# Mutating an antibody Fv against a fungal TUDOR domain protein

The surface this antibody covered was a long loop carrying an arginine and a lysine, along with neighbouring strands and a short helical turn. It belonged to the Hypervirulence associated protein TUDOR domain-containing protein from Agaricomycetes.

Target sequence: MEIMVEYKKGDHVEYRPIAKGSDNVSHSTGEITNVTEEGGQTKYTIRNDNTGKETTYQPPNIVGRT

Starting Fv: VH: QVQLQESGPGLVKPSQTLSLTCSFSGFSLSISGVSVGWIRQPSGKGLEWLAHIWGDDTKGYNPSLKSRLTISKDTSKNQVSLKITSVTAADTAVYFCAHSPEGSNALEYWGQGTLVTVSS VL: DIQMTQSTSSLSASVGDRVTITCRASQSISVFLNWYQQKPGKAVKLLIYYASYLQSGVPSRFSGSGSGTDYTLTISSLQQEDFATYFCQQDYAVPFTFGQGTKLEIK

Predicted starting complex, target first:
């Protein structure tokens, strides 16, 4: 990896949810509610602004802070 | 440790329904973004994605096989099932199940595969 | 459906060579692109995810690059154990289609 950007609990971010079902998804936004380490990789739990649903993502899913 | 193992009938007659089971351990398929997918490979050919099921029971199917596919899960048994109806010789392949951790659809963990032959 | 095209079906190279395998999507997939390695008798192995991220346990001689529709897998110094078939796959949209594969033969 050339650049590693770190995020913390409370950051508001733009991110790319995974494709699911028959849906393509554009970028979404949410708040980081937890940061964990799993198998040597940082993971970010994000609460979606529209649905309120929390899902844990890998760093490449995050586009940037908003 | 994540592990997946496919099981199937080995031999199926044309027009019958092919039933496959993926037994897994090391993850929970009740977490919304966690998933299991099925991929097949006819002898000497490429990989063909068939179906996915996510922990929230959302499903995705390859439209080229369309209504012939049904994917389901039994989270209490740590199993995912795939059924393919009305099989023909074109369905002869090695069938793999594979797992994507939460937040990813990349197929990080694969089973060894199980050969299914469609023959009279 | 997003078609994934690996224009080279077979490639021969010698140990120590730099090898590049290409993959093109029929529309932009925004770096939702994975690379897999398949060897006879072995489980399929994820090499690269998100176009350029190296999977844990994969040798650093493997790297991925690309954006939009054009992606590459590079092996910087080919080893004997790299004889395999390589597949790209998009996971931008269901169905999560694979390229047809590139068989790497070592001379």
């Amino acid at each position: 990896m050339e650049i590693m950007v770190e995020y913390k609990k409370g950051d508001h971010v733009e991110y790319r949810p995974i494709a699911k079902g028959s849906d393509n998804v554009s970028h979404s936004t949410g708040e980081i509610t937890n940061v964990t380490e799993e198998g040597g990789q940082t993971k970010y739990t994000i609460r979606n602004d529209n649905t309120g649903k929390e899902t844990t993502y890998q760093p490449p899913n995050i586009v940037g802070r908003t | 440790q994540v592990q997946l193992q496919e099981s199937g009938p080995g031999l199926v007659k044309p027009s019958q329904t092919l039933s496959l089971t993926c037994s897994f351990s090391g993850f929970s398929l009740s977490i919304s973004g966690v998933s299991v997918g099925w991929i097949r490979q006819p002898s000497g050919k490429g990989l063909e994605w068939l179906a996915h099921i996510w922990g929230d029971d959302t499903k995705g199917y390859n439209p080229s096989l369309k209504s012939r596919l049904t994917i389901s899960k039994d989270t209490s048994k740590n199993q995912v099932s795939l059924k393919i109806t009305s099989v023909t010789a074109a369905d002869t392949a090695v069938y793999f199940c594979a797992h994507s951790p939460e937040g990813s659809n990349a197929l990080e963990y694969w089973g060894q595969g199980t050969l299914v032959t469609v023959s009279s | 459906d997003i078609q994934m095209t690996q224009s080279t079906s077979s490639l021969s190279a010698s140990v120590g060579d730099r090898v590049t395998i290409t993959c093109r999507a029929s529309q932009s997939i925004s770096v939702f692109l994975n690379w897999y390695q398949q060897k006879p008798g072995k489980a399929v192995k994820l090499l690269i995810y998100y176009a350029s991220y190296l999977q844990s346990g994969v040798p650093s001689r493997f790297s991925g690059s690309g954006s939009g529709t054009d992606y590459t897998l590079t092996i910087s110094s080919l080893q004997q154990e790299d004889f395999a078939t390589y597949f790209c796959q998009q996971d931008y949209a269901v169905p999560f289609t694979f390229g047809q594969g590139t068989k790497l033969e070592i001379k």

All complexes were modelled, so every binding outcome was a prediction rather than a measurement. Numbering runs sequentially along each chain.

At the start, heavy S32, W54, D56 and T58 surrounded target K20, while heavy E102 lay against target T55 and T56. Light F32 rested on target R16, and light Y50 and Y53 covered target P60. Each trial was compared with its parent, the best design up to that point.

## Trial 1: heavy W54Q, light Y53V

Heavy W54Q with light Y53V was expected to lower affinity sharply. The tryptophan had leaned on target K20 and the tyrosine on target P60. The variant could not be placed reliably, leaving no new contacts to interpret. Losing two broad aromatic faces was a plausible cause, and the parent stayed.

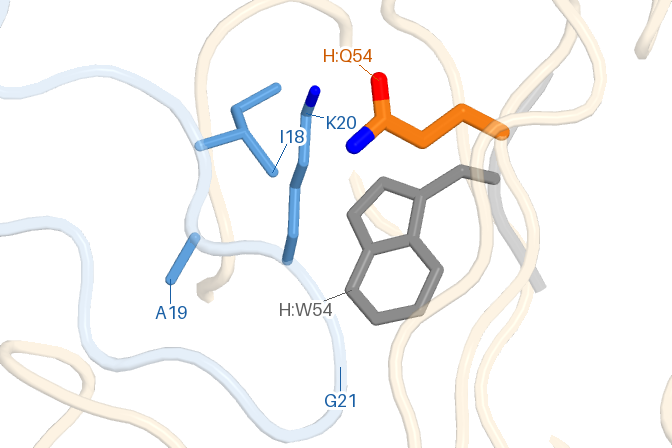
Heavy W54Q beside target I18, A19, K20 and G21, with the old side chain gray, the new one orange and target residues blue. Each close-up shows one of several predicted models, with close polar atoms joined by dashes; the text counts only contacts that most of the models share.

## Trial 2: heavy G33D, light S30D

With heavy G33D and light S30D, predicted binding went up a great deal. The glycine had only grazed target I18, whereas heavy D33 sat against target I18 and T55, hydrogen-bonded to that threonine and formed a salt bridge with target K20. Light D30 turned a glancing contact with target R16 into another salt bridge. Matching acids to these basic residues probably drove the gain, though their shares were not separated. Both mutations were carried forward.

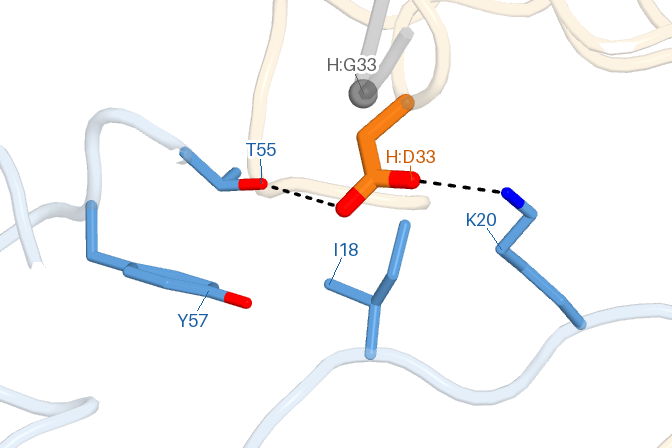
Heavy G33D with target I18, K20, T55 and Y57.

## Trial 3: heavy G103L, light F96Y

For the heavy G103L and light F96Y variant, modelled binding was far weaker than the parent's. The leucine reached target K43, Y57 and Q58, where glycine had merely skimmed the surface. However, light Y96 lost the phenylalanine's close fit on target A19, and heavy D33 and E102 both lost packing. The added hydroxyl may have suited that small nonpolar spot poorly, but neither mutation was tested alone. Both were dropped.

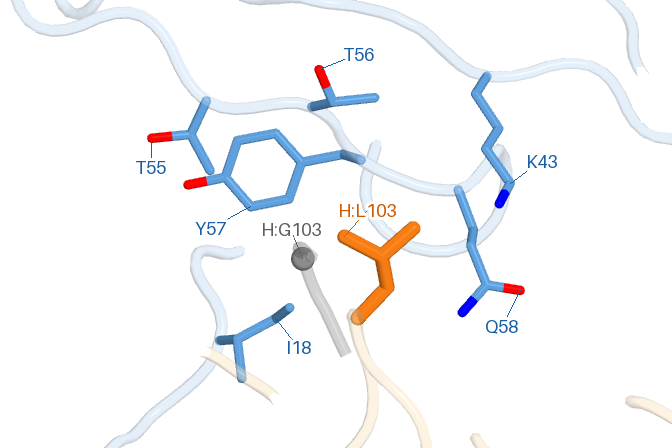
Heavy G103L with target K43, Y57, Q58 and their neighbours.

## Trial 4: heavy E102N, heavy S104R, light D30N

The Fv with heavy E102N, heavy S104R and light D30N was predicted to bind far less avidly than the parent. Heavy E102 had lain along target T55 and T56 and hydrogen-bonded to the latter's backbone; the shorter asparagine hardly reached them. Neutral light N30 lost the salt bridge to target R16, and heavy S32 lost a hydrogen bond to target K20. A new bond from heavy R104 to target Q58 apparently could not compensate, and the parent stayed.

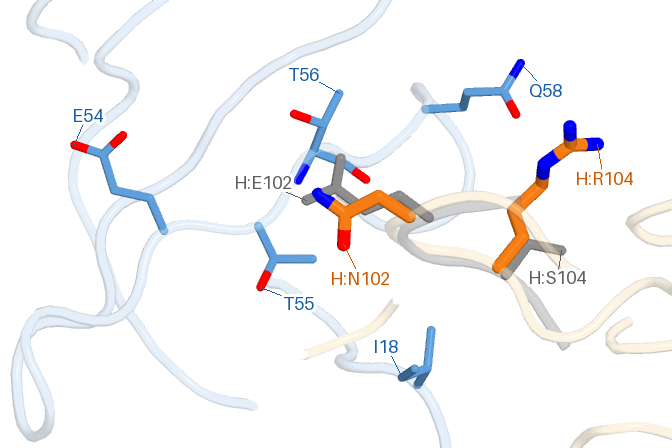
Heavy E102N and S104R near target T55, T56 and Q58.

## Trial 5: heavy N105E, light D30S

Heavy N105E with light D30S was expected to cut affinity substantially. Heavy 105 still touched target I18, but its hydrogen bond moved from the backbone of target A19 to that of K20. Light S30 gave up the salt bridge to target R16, light F32 came off target R16 and V25, and light Y92 lost its backbone bond to target V25. Despite a few gains elsewhere, the light chain's hold on the loop seemed to loosen. Neither mutation was kept.

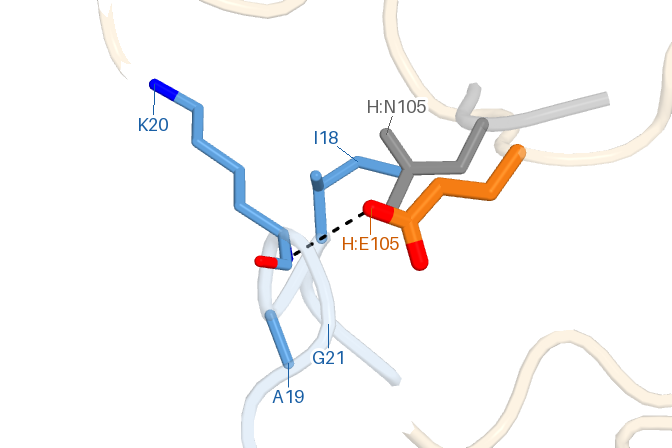
Heavy N105E with target I18, A19, K20 and G21.

## Trial 6: light D30E

With light D30E, predicted binding stayed about where it was. Glutamate preserved the salt bridge to target R16, suggesting that charge mattered more here than side-chain length. The parent kept its aspartate.

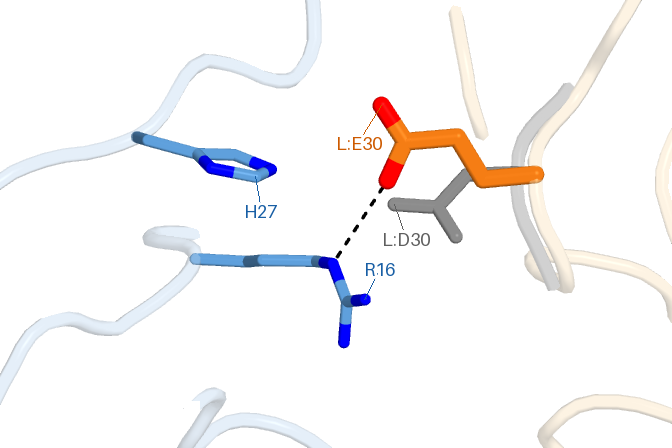
Light D30E with target R16 and H27.

## Trial 7: heavy W54R, heavy E102N

The heavy W54R and E102N variant had much weaker computed binding than the parent. Arginine still lay against target K20, but brought a positive charge next to it, which was probably repulsive. Heavy N102 again lacked the backbone bond to target T56. The binder also shifted, and heavy S32 lost its bonds to target K20. Either mutation could have contributed, and both were dropped.

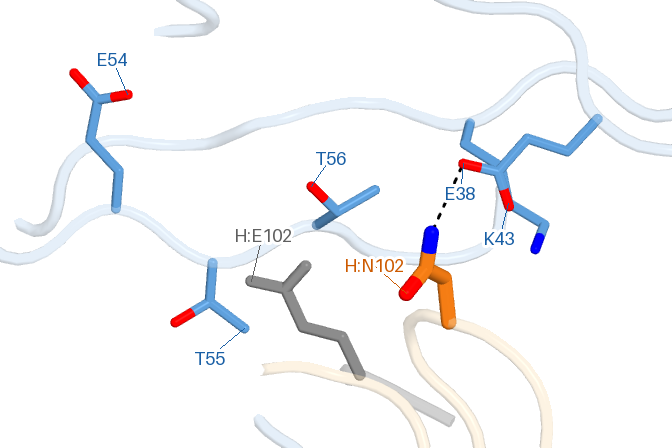
Heavy E102N near target E38, K43, T55 and T56.

## Trial 8: heavy S32G

The Fv with heavy S32G was expected to bind less avidly than the parent. Glycine retained the backbone hydrogen bond to target K20 but had no hydroxyl for the second one. That loss, or a more flexible CDR-H1, could explain the decline. Serine stayed.

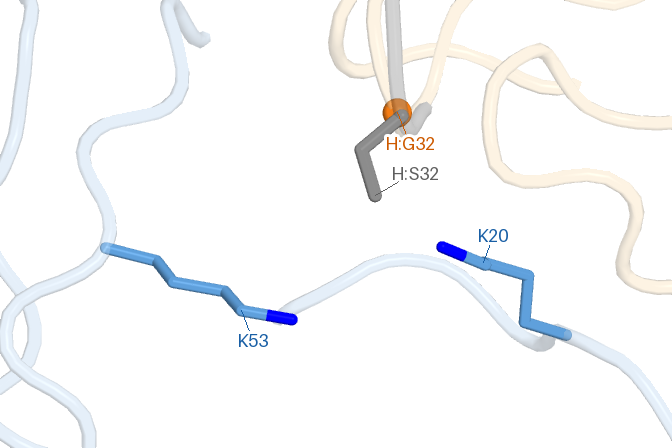
Heavy S32G with target K20 and K53.

## Trial 9: heavy S104P, light Y92P

Heavy S104P with light Y92P was predicted to lower affinity greatly. Light Y92 had covered target N24 and V25 and made a backbone-to-backbone hydrogen bond with the valine; proline left only faint contact. Heavy 104 touched little either way, yet the binder shifted and heavy E102 lost its bond to target T56. Proline restricts the backbone and lacks an amide hydrogen, so either loop might have been distorted. The parent stayed.

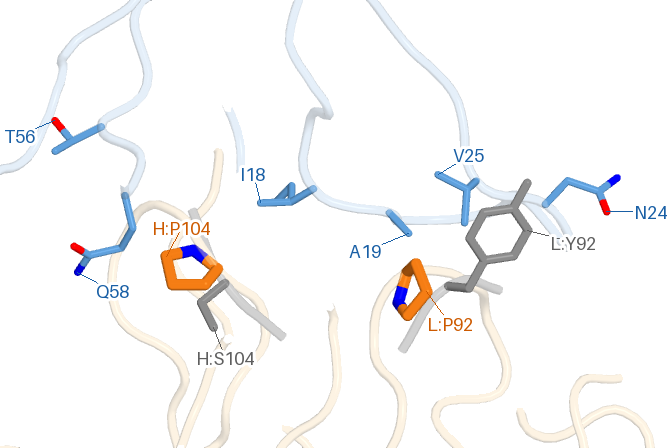
Light Y92P and heavy S104P near target I18, A19, N24 and V25.

## Trial 10: heavy T58D, light V31I, light Y92R

With heavy T58D, light V31I and light Y92R, modelled binding went up. Heavy D58 remained against target K20 and added a hydrogen bond to the backbone of target G21. Light I31 reached target R16, where the smaller valine had made no lasting contact. Light R92 still touched target V25 and bonded to its backbone. The additions apparently outweighed a lost bond from heavy S32 to target K20, and all three mutations entered the parent.

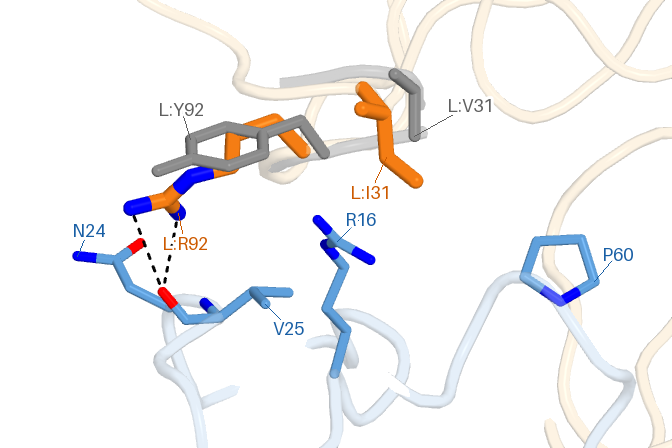
Light Y92R and V31I with target R16, N24, V25 and P60.

## Trial 11: light I31D

For the light I31D variant, predicted binding was weaker than the parent's. Isoleucine had rested on target R16, but aspartate found no stable partner, and extra contacts from heavy D58 to target G21 and S22 did not make up for it. This position seemed to need nonpolar bulk even beside an arginine, perhaps because light D30 already supplied the countercharge. Isoleucine stayed.

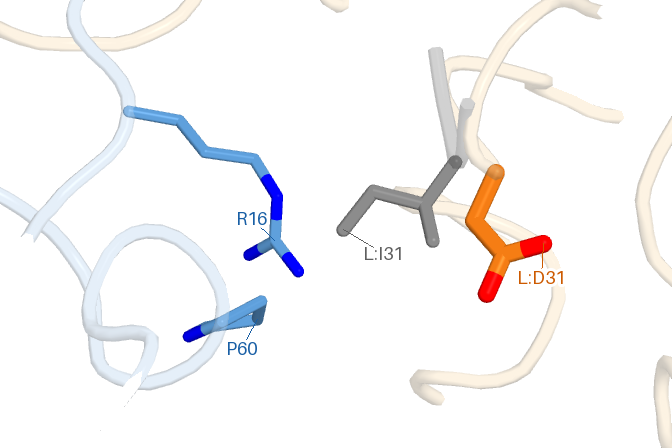
Light I31D with target R16 and P60.

## Trial 12: light R92Y

The Fv with light R92Y was expected to bind about as avidly as the parent. The restored tyrosine only brushed target A19 and V25, without arginine's bond to the V25 backbone, so the contacts did not explain the tie. The reversion suggested that trial 10 owed its gain to heavy T58D, light V31I or both. Arginine was retained.

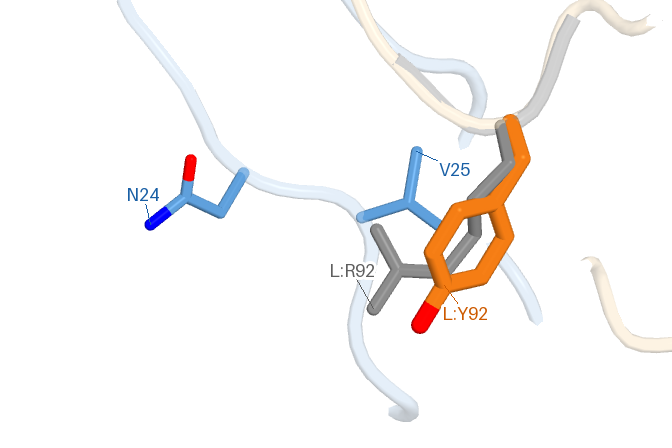
Light R92Y with target N24 and V25.

## Trial 13: heavy W54D

Heavy W54D was expected to lower affinity. Aspartate formed a salt bridge with target K20, and heavy D56 gained one with target K53, but the ring's coverage of target K20 and G21 disappeared. With three binder aspartates already around that lysine, a fourth was probably worth less than an aromatic face. Tryptophan stayed.

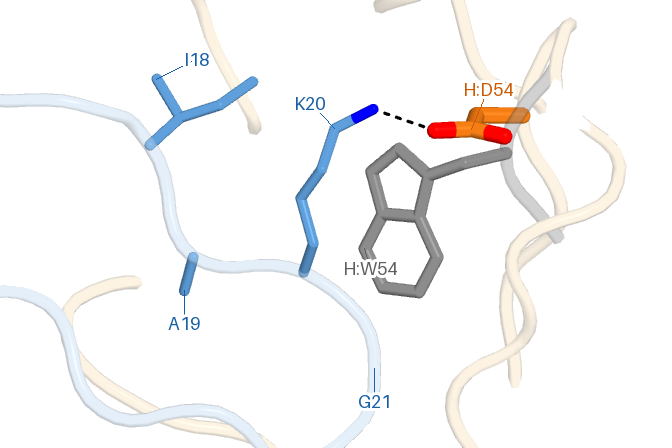
Heavy W54D with target I18, A19, K20 and G21.

## Trial 14: heavy G103W

With heavy G103W, computed binding rose. Where glycine had made only marginal contacts, tryptophan lay against target K43, Y57 and Q58, and its backbone hydrogen-bonded to target N61. Filling this space apparently outweighed losing heavy D33's packing on target T55 and light Y49's bond to target Q41, and the mutation was kept. Bulk alone at heavy 103 was therefore unlikely to explain trial 3, leaving leucine's shape or light F96Y as suspects.

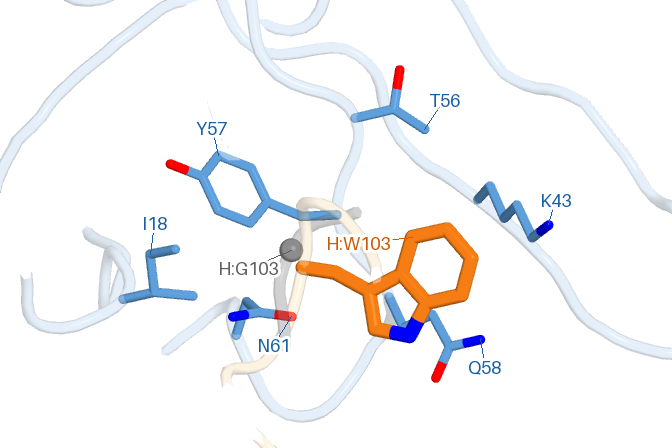
Heavy G103W near target K43, Y57, Q58 and N61.

## Trial 15: heavy K59F

The heavy K59F variant had predicted binding on par with the parent's. Both side chains merely grazed target G21, so the position probably lay too far out to matter much. Lysine stayed.

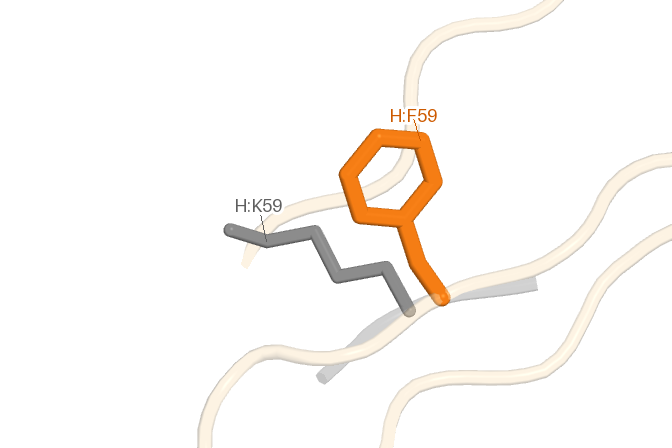
Heavy K59F, with no target residue close enough to be drawn.

## What the predictions favored

The best design came from trial 14 and was predicted to bind far better than the start. It carried heavy G33D, T58D and G103W with light S30D, V31I and Y92R.

Final Fv: VH: QVQLQESGPGLVKPSQTLSLTCSFSGFSLSISDVSVGWIRQPSGKGLEWLAHIWGDDDKGYNPSLKSRLTISKDTSKNQVSLKITSVTAADTAVYFCAHSPEWSNALEYWGQGTLVTVSS VL: DIQMTQSTSSLSASVGDRVTITCRASQSIDIFLNWYQQKPGKAVKLLIYYASYLQSGVPSRFSGSGSGTDYTLTISSLQQEDFATYFCQQDRAVPFTFGQGTKLEIK

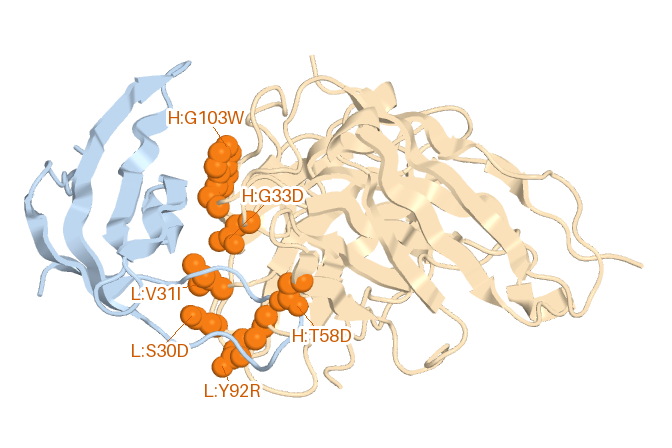
The final complex, with the target pale blue, the binder pale orange and side chains that differ from the start as orange spheres.

The predictions favored giving the target loop's two basic residues both a countercharge and something to lie against. For target K20, that meant aspartates at heavy 33, 56 and 58 and tryptophan at heavy 54, with serine preferred to glycine at nearby heavy 32. For target R16, it meant either acid at light 30, flanked by nonpolar light I31 and F32.

Along the target strands, they favored a large aromatic at heavy 103 and, less cleanly, glutamate at heavy 102. Heavy N105 and light F96 at target A19, and light Y53 at target P60, looked worth keeping, though each was changed only in combination. Light 92 accepted tyrosine or arginine, and heavy 59 lysine or phenylalanine.

The models disfavored trading the packing at heavy 54 or light 31 for an acid. The combined mutations also cautioned against a positive charge beside target K20, a neutral residue at light 30, and prolines at heavy 104 and light 92.